The target is head decoration protein: MSLKPKKVQFENEQPEFLRDAKNLEWTVGNITLDSSKLTEGQVIKGGTAVFKNTESDLFELVQTSTPESMTAPVLTGHAVKIEDVQVNEQVSALRKASVYEELLTGVTNNFKKATQGRITFDV

The starting nanobody, numbered sequentially along its chain, is: QLQLQESGPGLVKPSETLSLTCTVSGGSVSDPTWLWGWIRQPPGKGLEWIGHINHNGRTKYNPSLENRVTISVDTSKNQFSLKLSSVTAADTAVYYCARSASQRDLGDHRGQGTLVTVSS

In silico complex, binder last:
């Protein structure tokens, strides 16, 4: 989770997918999702695998075809609903964490390899 | 233990409408996380994404097929469906339903597939 000044800060819990609260590394600031590649009404849950498209500088959901060489693989920190696909959503993200794999969305073997051990996937 | 199962006629006459249903068990088509989609593989060719639908009934289709494709969802039966109109022999393929988190994805879960042959 990237901490934001405007979130209702004290009611937020640690993401449920975190195995522990230690040795976390959040991205600096929020990441921006490319909502135009998503579907109106879709919820992107916390713990969703995403990567950066280097041409747009926007983050996209990891797909089964996304190669191991993907740029900036991270996990989203909190849920976001896609209200309008023409409006890119911002969300907190984790670079480094110990996580329960069963609670994640969109994790592929290529994503795991791309994170190069920054994220520990636990059962 | 999510399971997806295709059902529908295996033989369709040219110019008619191909109609398939995917029954979802161990999961819910109402889950806003997921997209419910159709893909196909013509004999000897690669997989082709057809389209998907979300829990609210919003669809996206492969542009090459979009004028002939309708995907719908029935939350009361936990099913989603494909209709492909005006079929020709080129539409003969194994058809799969799938769950994915993003559009055009082949999905993290896929049914066994059902062969549909377009023949007179």
């Amino acid at each position: 989770m990237s901490l934001k000044p405007k979130k209702v800060q004290f009611e937020n819990e640690q993401p449920e997918f975190l195995r522990d609260a230690k040795n976390l590394e959040w991205t600096v600031g929020n990441i921006t999702l490319d909502s135009s590649k998503l579907t109106e009404g879709q919820v992107i849950k916390g713990g969703t695998a995403v990567f950066k498209n280097t041409e747009s500088d926007l983050f996209e959901l990891v797909q089964t075809s996304t190669p191991e060489s993907m740029t900036a693989p991270v996990l989203t920190g909190h849920a976001v609903k896609i209200e309008d696909v023409q409006v890119n959503e911002q969300v907190s993200a984790l670079r480094k964490a110990s996580v329960y794999e069963e609670l994640l969305t969109g994790v592929t073997n290529n994503f795991k390899k791309a994170t190069q051990g920054r994220i520990t996937f636990d059962v | 233990q999510l399971q997806l199962q295709e059902s529908g006629p295996g033989l369709v006459k040219p110019s008619e409408t191909l109609s398939l249903t995917c029954t979802v068990s161990g999961g819910s088509v109402s889950d806003p996380t997921w997209l419910w989609g159709w893909i196909r593989q013509p004999p000897g060719k690669g997989l082709e994404w057809i389209g998907h639908i979300n829990h609210n009934g919003r669809t996206k289709y492969n542009p090459s097929l979009e004028n002939r494709v309708t995907i719908s969802v029935d939350t009361s039966k936990n099913q989603f469906s494909l209709k492909l109109s005006s079929v020709t022999a080129a539409d003969t393929a194994v058809y799969y339903c799938a769950r994915s988190a993003s559009q055009r994805d082949l999905g993290d879960h896929r049914g066994q597939g059902t062969l549909v042959t377009v023949s007179s």

All structures and binding outcomes here are computed predictions, with no affinity measurements behind them.

## Arg104Gly

What happens when Arg104Gly removes a long, positively charged side chain from the binder's CDR3?

The design ranks better and becomes the template, the best design so far, on which further edits are made. With arginine, the binder has no reliable placement on the target. With glycine it has one, and position 104 just grazes target Gln63. Glycine offers little contact itself, so the gain may come from shedding bulk or charge, or from a more flexible loop.

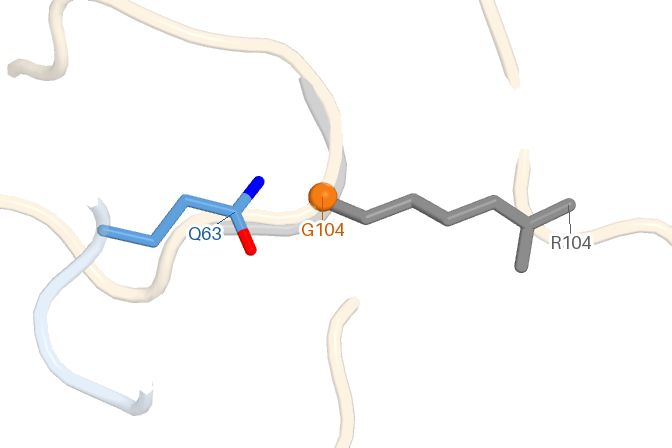
Arg104Gly beside target Gln63, with the old side chain in gray, the new residue in orange and the target in blue. In every panel, a dashed line is a polar contact in that particular model; the text follows the consensus of the predictions, so the two can differ.

## Asp105Phe

How does an aromatic ring fare next door in CDR3, with Asp105Phe?

It ranks far worse than the template. The binder's Asp105 rests against target Gln63 and hydrogen-bonds to both the backbone and side chain of target Thr64. A phenylalanine side chain cannot make those bonds, which may be why the binder's position becomes uncertain.

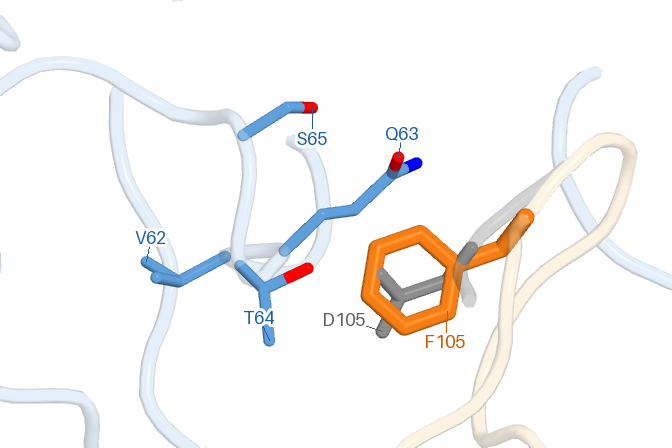
Asp105Phe with target Val62, Gln63, Thr64 and Ser65.

## Asp105Ser

What about a small polar residue there, with Asp105Ser?

This edit is predicted to impair binding, and the complex has no dependable arrangement. Serine can form hydrogen bonds, but it is shorter than aspartate and uncharged, so it may fail to reproduce the bonds to target Thr64.

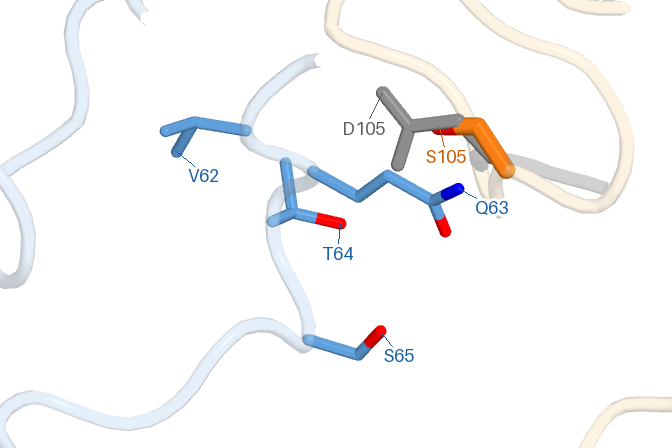
Asp105Ser near target residues Val62 through Ser65.

## Asp105Asn

And Asp105Asn, which keeps roughly the same shape but removes the charge?

The design ranks worse, so Asp105 stays. Again the model cannot place the binder with confidence. Asparagine swaps one hydrogen-bond-accepting oxygen for a donor group, which suggests that the site around target Thor64 prefers the carboxylate itself.

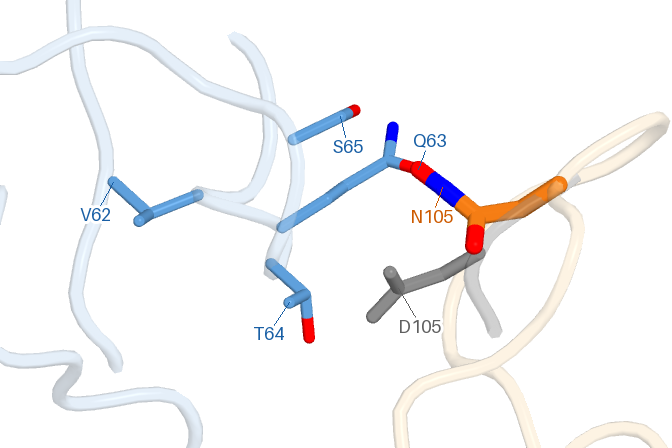
Asp105Asn alongside target Val62, Gln63, Thr64 and Ser65.

## Thr33Tyr and Ala101Tyr

What comes of pairing Thr33Tyr in CDR1 with Ala101Tyr in CDR3?

The modelled interface deteriorates sharply. In the template, binder Thr33 lies against target Lys45, and the backbone of binder Ala101 hydrogen-bonds to target Gln42. With both tyrosines, no trustworthy binding mode emerges. Either ring might crowd the interface, but their effects cannot be separated.

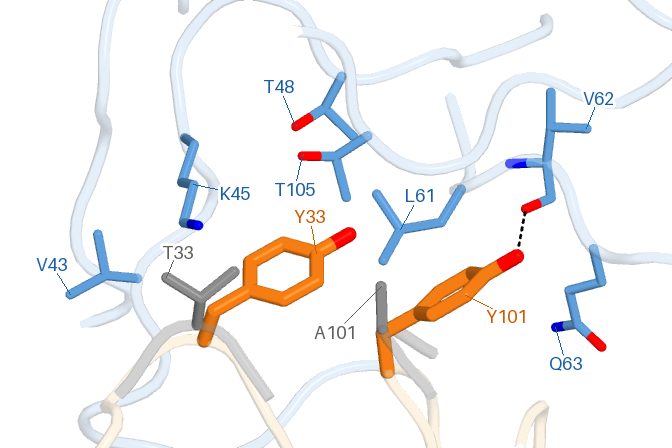
Thr33Tyr and Ala101Tyr with target residues including Val43, Lys45, Leu61 and Thr105.

## Ser102Leu

How does CDR3 respond to the larger, nonpolar side chain of Ser102Leu?

By the model, this design is far less likely to bind. The binder's Ser102 touches target Leu61 and hydrogen-bonds to target Gln63, while the leucine version has no settled position. Added bulk and the missing hydroxyl are both plausible causes.

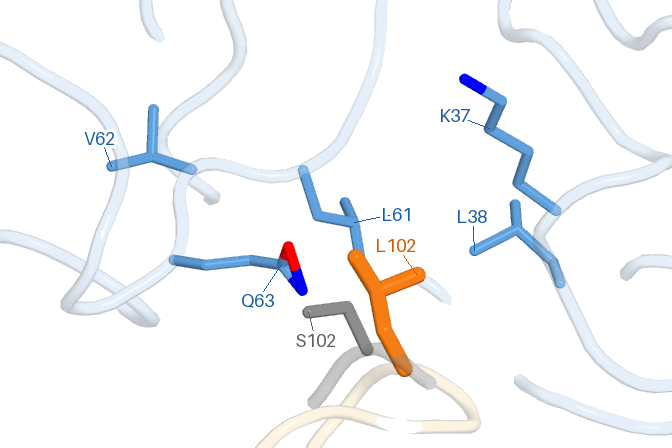
Ser102Leu among target Lys37, Leu38, Leu61, Val62 and Gln63.

## Asp105Tyr

What does a ring bearing a hydroxyl do in CDR3, with Asp105Tyr?

It ranks far worse. The aspartate's contacts with target Gln63 and Thr64 give way to an uncertain placement. Tyrosine's hydroxyl sits much farther from the backbone than aspartate's oxygens, probably too far to serve the same partners.

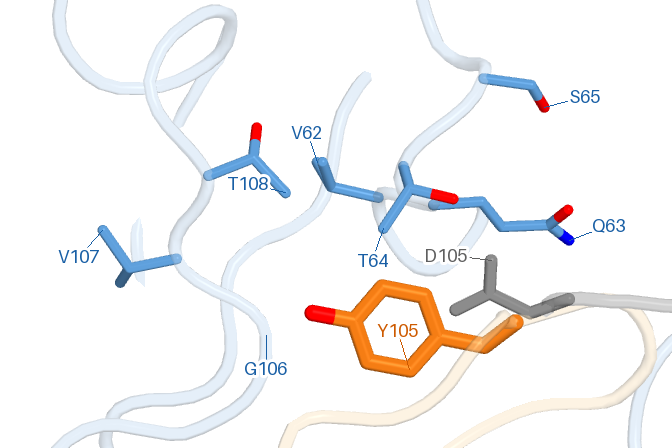
Asp105Tyr with target residues Val62 through Ser65 and Gly106 through Thr108.

## His55Tyr

What follows when His55Tyr exchanges one aromatic side chain for another in CDR2?

The modelled interface improves, and Tyr55 joins the template. Histidine sits against target Gly41; tyrosine keeps that contact and adds a hydrogen bond to the glycine's backbone. Glycine leaves its backbone accessible to a neighboring ring, and the added bond is a likely source of the gain.

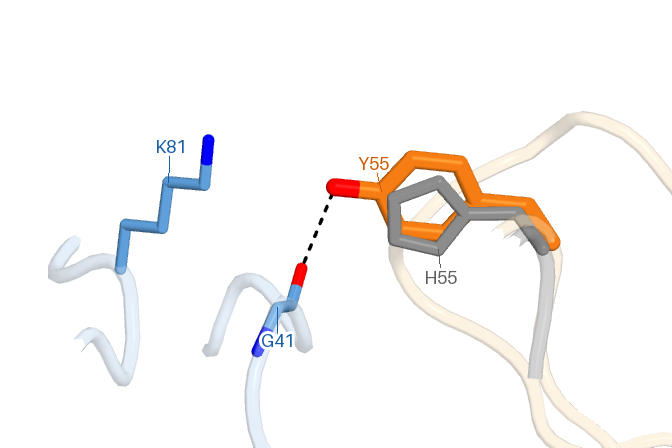
His55Tyr beside target Gly41 and Lys81.

## Gly107Leu

How does the design fare when Gly107Leu adds a branched side chain late in CDR3?

The edit is predicted to impair binding severely. The binder's Gly107 only brushes target Thr64, yet with leucine the model finds no convincing fit. The position may lack room, or the loop may need a backbone shape that glycine adopts more easily.

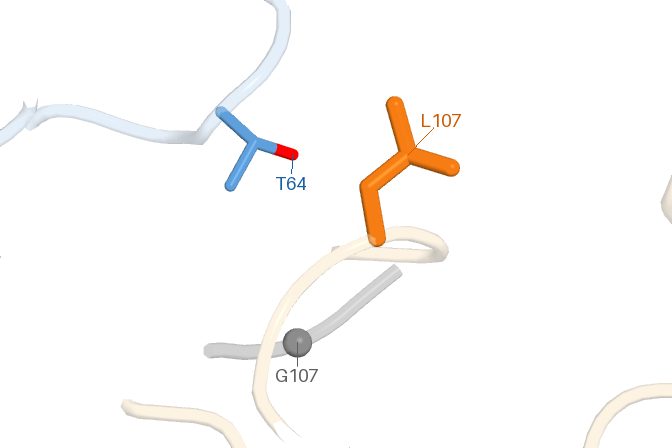
Gly107Leu next to target Thr64.

## Pro32Trp

What is the effect of Pro32Trp in CDR1?

The design ranks far worse. The binder's Pro32 nestles against target Val43, and their backbones share a hydrogen bond. With tryptophan, the binder's placement is unreliable. Proline's compact, rigid ring probably holds the loop in position for that bond, which a large side chain could disturb.

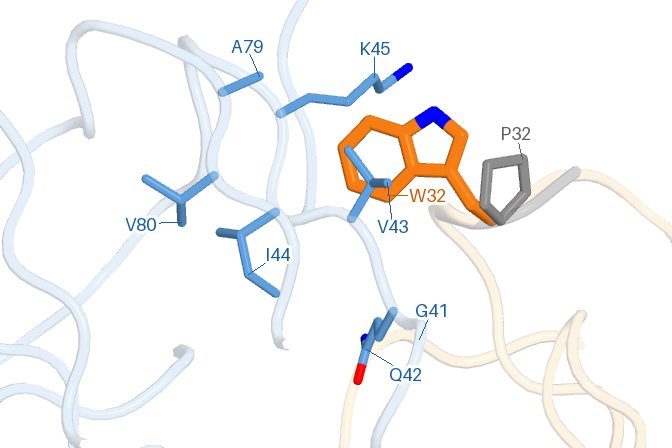
The Pro32Trp variant laid onto the template's pose, with target residues including Gln42, Val43 and Lys45.

## Thr33Tyr and Ala101Pro

What if Thr33Tyr in CDR1 is combined with Ala101Pro in CDR3?

Binding becomes far less likely, by the model. The template's contact from Thr33 to target Lys45 and backbone bond from Ala101 to target Gln42 give way to an unresolved arrangement. Proline restricts the backbone and lacks an amide hydrogen, which could matter here. Thr33Tyr is common to both paired designs, but without a test on its own it remains only a suspect.

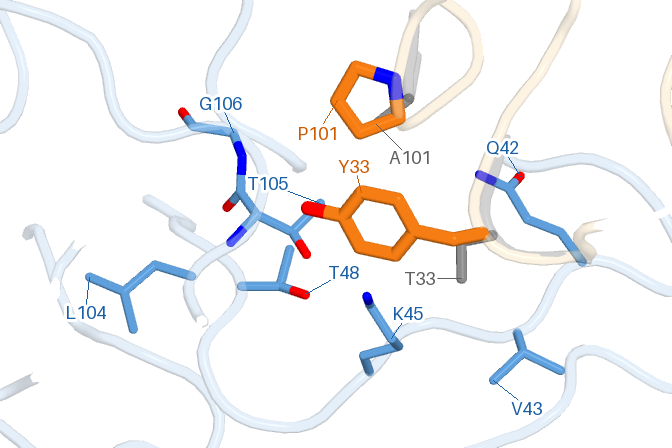
The Thr33Tyr and Ala101Pro variant laid onto the template's pose, with target residues including Gln42, Lys45 and Thr105.

## His52Ser and Asn56Leu

How do two CDR2 edits, His52Ser and Asn56Leu, fare together?

The pair ranks better, and both edits enter the template. The binder's His52 hydrogen-bonds to target Thr39, whereas Ser52 makes no lasting target contact. Leu56, like the asparagine it replaces, only skims target Glu40 and Gly41. These local contacts do not explain the gain. Elsewhere, binder Gln103 acquires a hydrogen bond to the backbone of target Leu38, so the loops may settle differently, though neither edit can be credited alone.

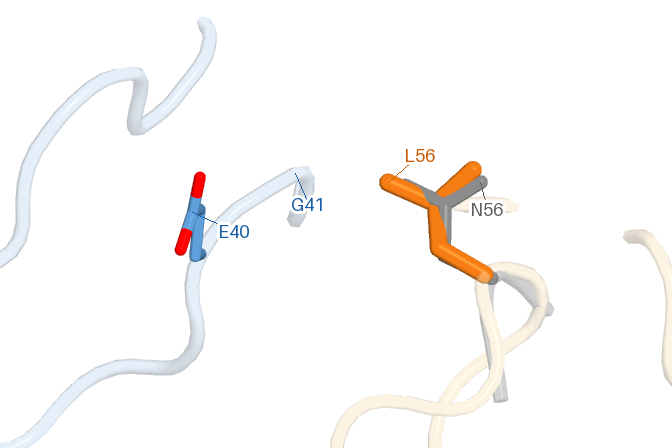
Asn56Leu beside target Glu40 and Gly41.

## Ser102Phe

What happens when Ser102Phe places a ring in CDR3?

The modelled interface deteriorates greatly. In the current template, Ser102 leans on target Gln63. Phenylalanine reaches target Lys37 and Leu61 as well, but binder Asp105 loses its hydrogen bonds to the backbone and side chain of target Thr64. The ring seems to gain its contacts by displacing a more valuable part of the loop.

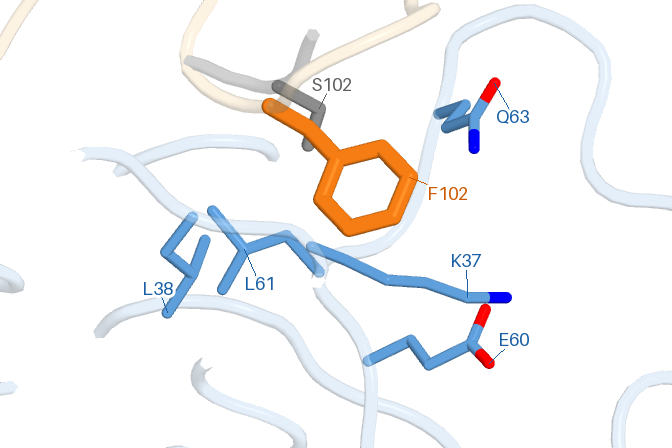
Ser102Phe among target Lys37, Leu38, Glu60, Leu61 and Gln63.

## Gly107Asn

How does the polar side chain of Gly107Asn suit CDR3?

It ranks far worse, and glycine is kept. Asparagine makes fuller contact with target Thr64 than glycine's light touch, so the contacts alone do not account for the result. Since leucine also fares badly here, glycine's small size or backbone freedom probably matters more than polarity.

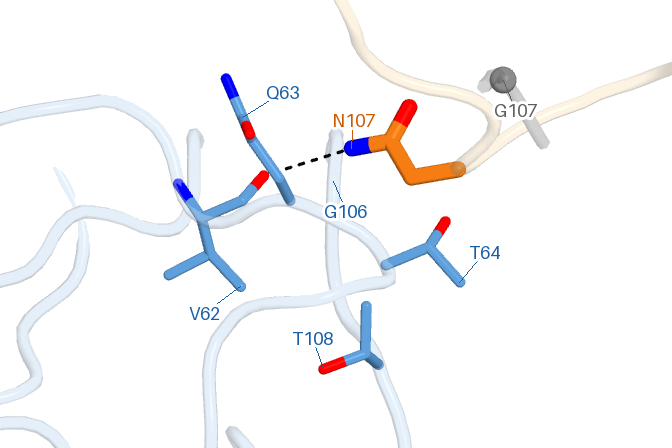
Gly107Asn with target Val62, Gln63, Thr64, Gly106 and Thr108.

## Ala101Leu

What does a longer aliphatic side chain do in CDR3, with Ala101Leu?

It is predicted to improve binding and is carried forward. Leu101 keeps alanine's backbone hydrogen bond to target Gln42 and also fits against target Leu61 and Thr105, whose nonpolar groups plausibly suit it.

The wider interface shifts too. Binder Leu35 meets target Gln42, binder Asn54 hydrogen-bonds to target Thr39, and binder Lys60 bonds to the backbone of target Ser36. In exchange, the binder gives up Ser102's packing against target Gln63, Gln103's bond to the backbone of target Leu38, and Asp105's bond to the side chain of target Thr64. The gain may reflect this whole adjustment.

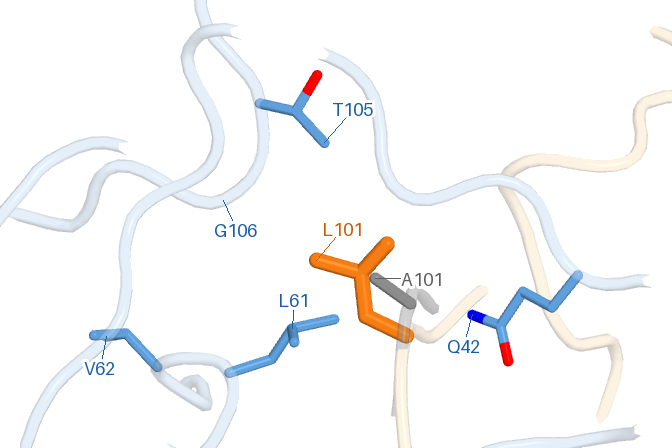
Ala101Leu with target Gln42, Leu61, Val62, Thr105 and Gly106.

## What this target wants

The best design overall carries His52Ser, His55Tyr, Asn56Leu, Ala101Leu and Arg104Gly. It ranks far better than the start, and its interface is predicted with confidence.

Its sequence is: QLQLQESGPGLVKPSETLSLTCTVSGGSVSDPTWLWGWIRQPPGKGLEWIGSINYLGRTKYNPSLENRVTISVDTSKNQFSLKLSSVTAADTAVYYCARSLSQGDLGDHRGQGTLVTVSS

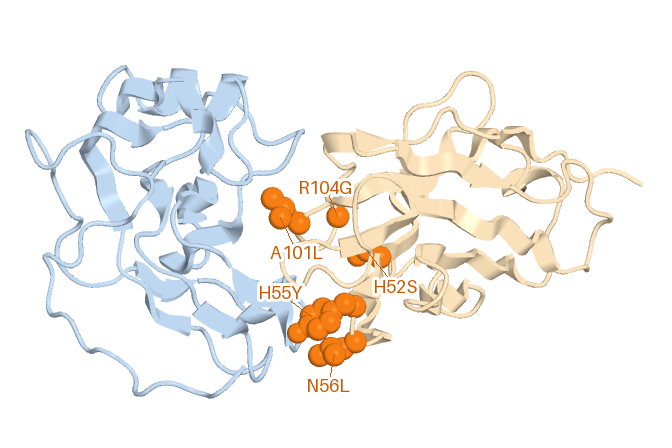
The whole final complex, with the target in pale blue, the binder in pale orange and the side chains that differ from the start as orange spheres.

The predictions favor a binder that hydrogen-bonds to the target's exposed backbone from all three loops. In CDR1, they favor rigid Pro32 paired with target Val43, and compact Thr33 by target Gln42 and Lys45. Nonpolar contact comes from binder Trp34 against target Thr105 and binder Leu35 against target Thr39 and Gln42.

In CDR2, the favored contacts are largely polar. Tyr55 covers target Gly41 and bonds to its backbone, Asn54 bonds to target Thr39 and the backbone of Glu40, Arg58 forms a salt bridge with target Glu40, and Lys60 reaches the backbone of target Ser36 and Leu38. Of these four binder positions, only 55 is tested by an edit.

In CDR3, the predictions favor leucine at 101 against target Leu61 and Thr105, a small polar serine at 102 for target Gln63, aspartate at 105 for the backbone of target Thr64, and glycine at 104 and 107. The binder's backbone contributes too, bonding from Gln103 to target Lys37 and Gln63, and from Gly107 to target Thr64.

The changes they disfavor in the binder are replacing Asp105, putting bulk at 102, adding a side chain at 107, restoring arginine at 104, placing tryptophan at 32, and pairing Thr33Tyr with tyrosine or proline at 101. Extra contact appears to help only where the loops can still keep their hydrogen bonds to the target's backbone largely intact.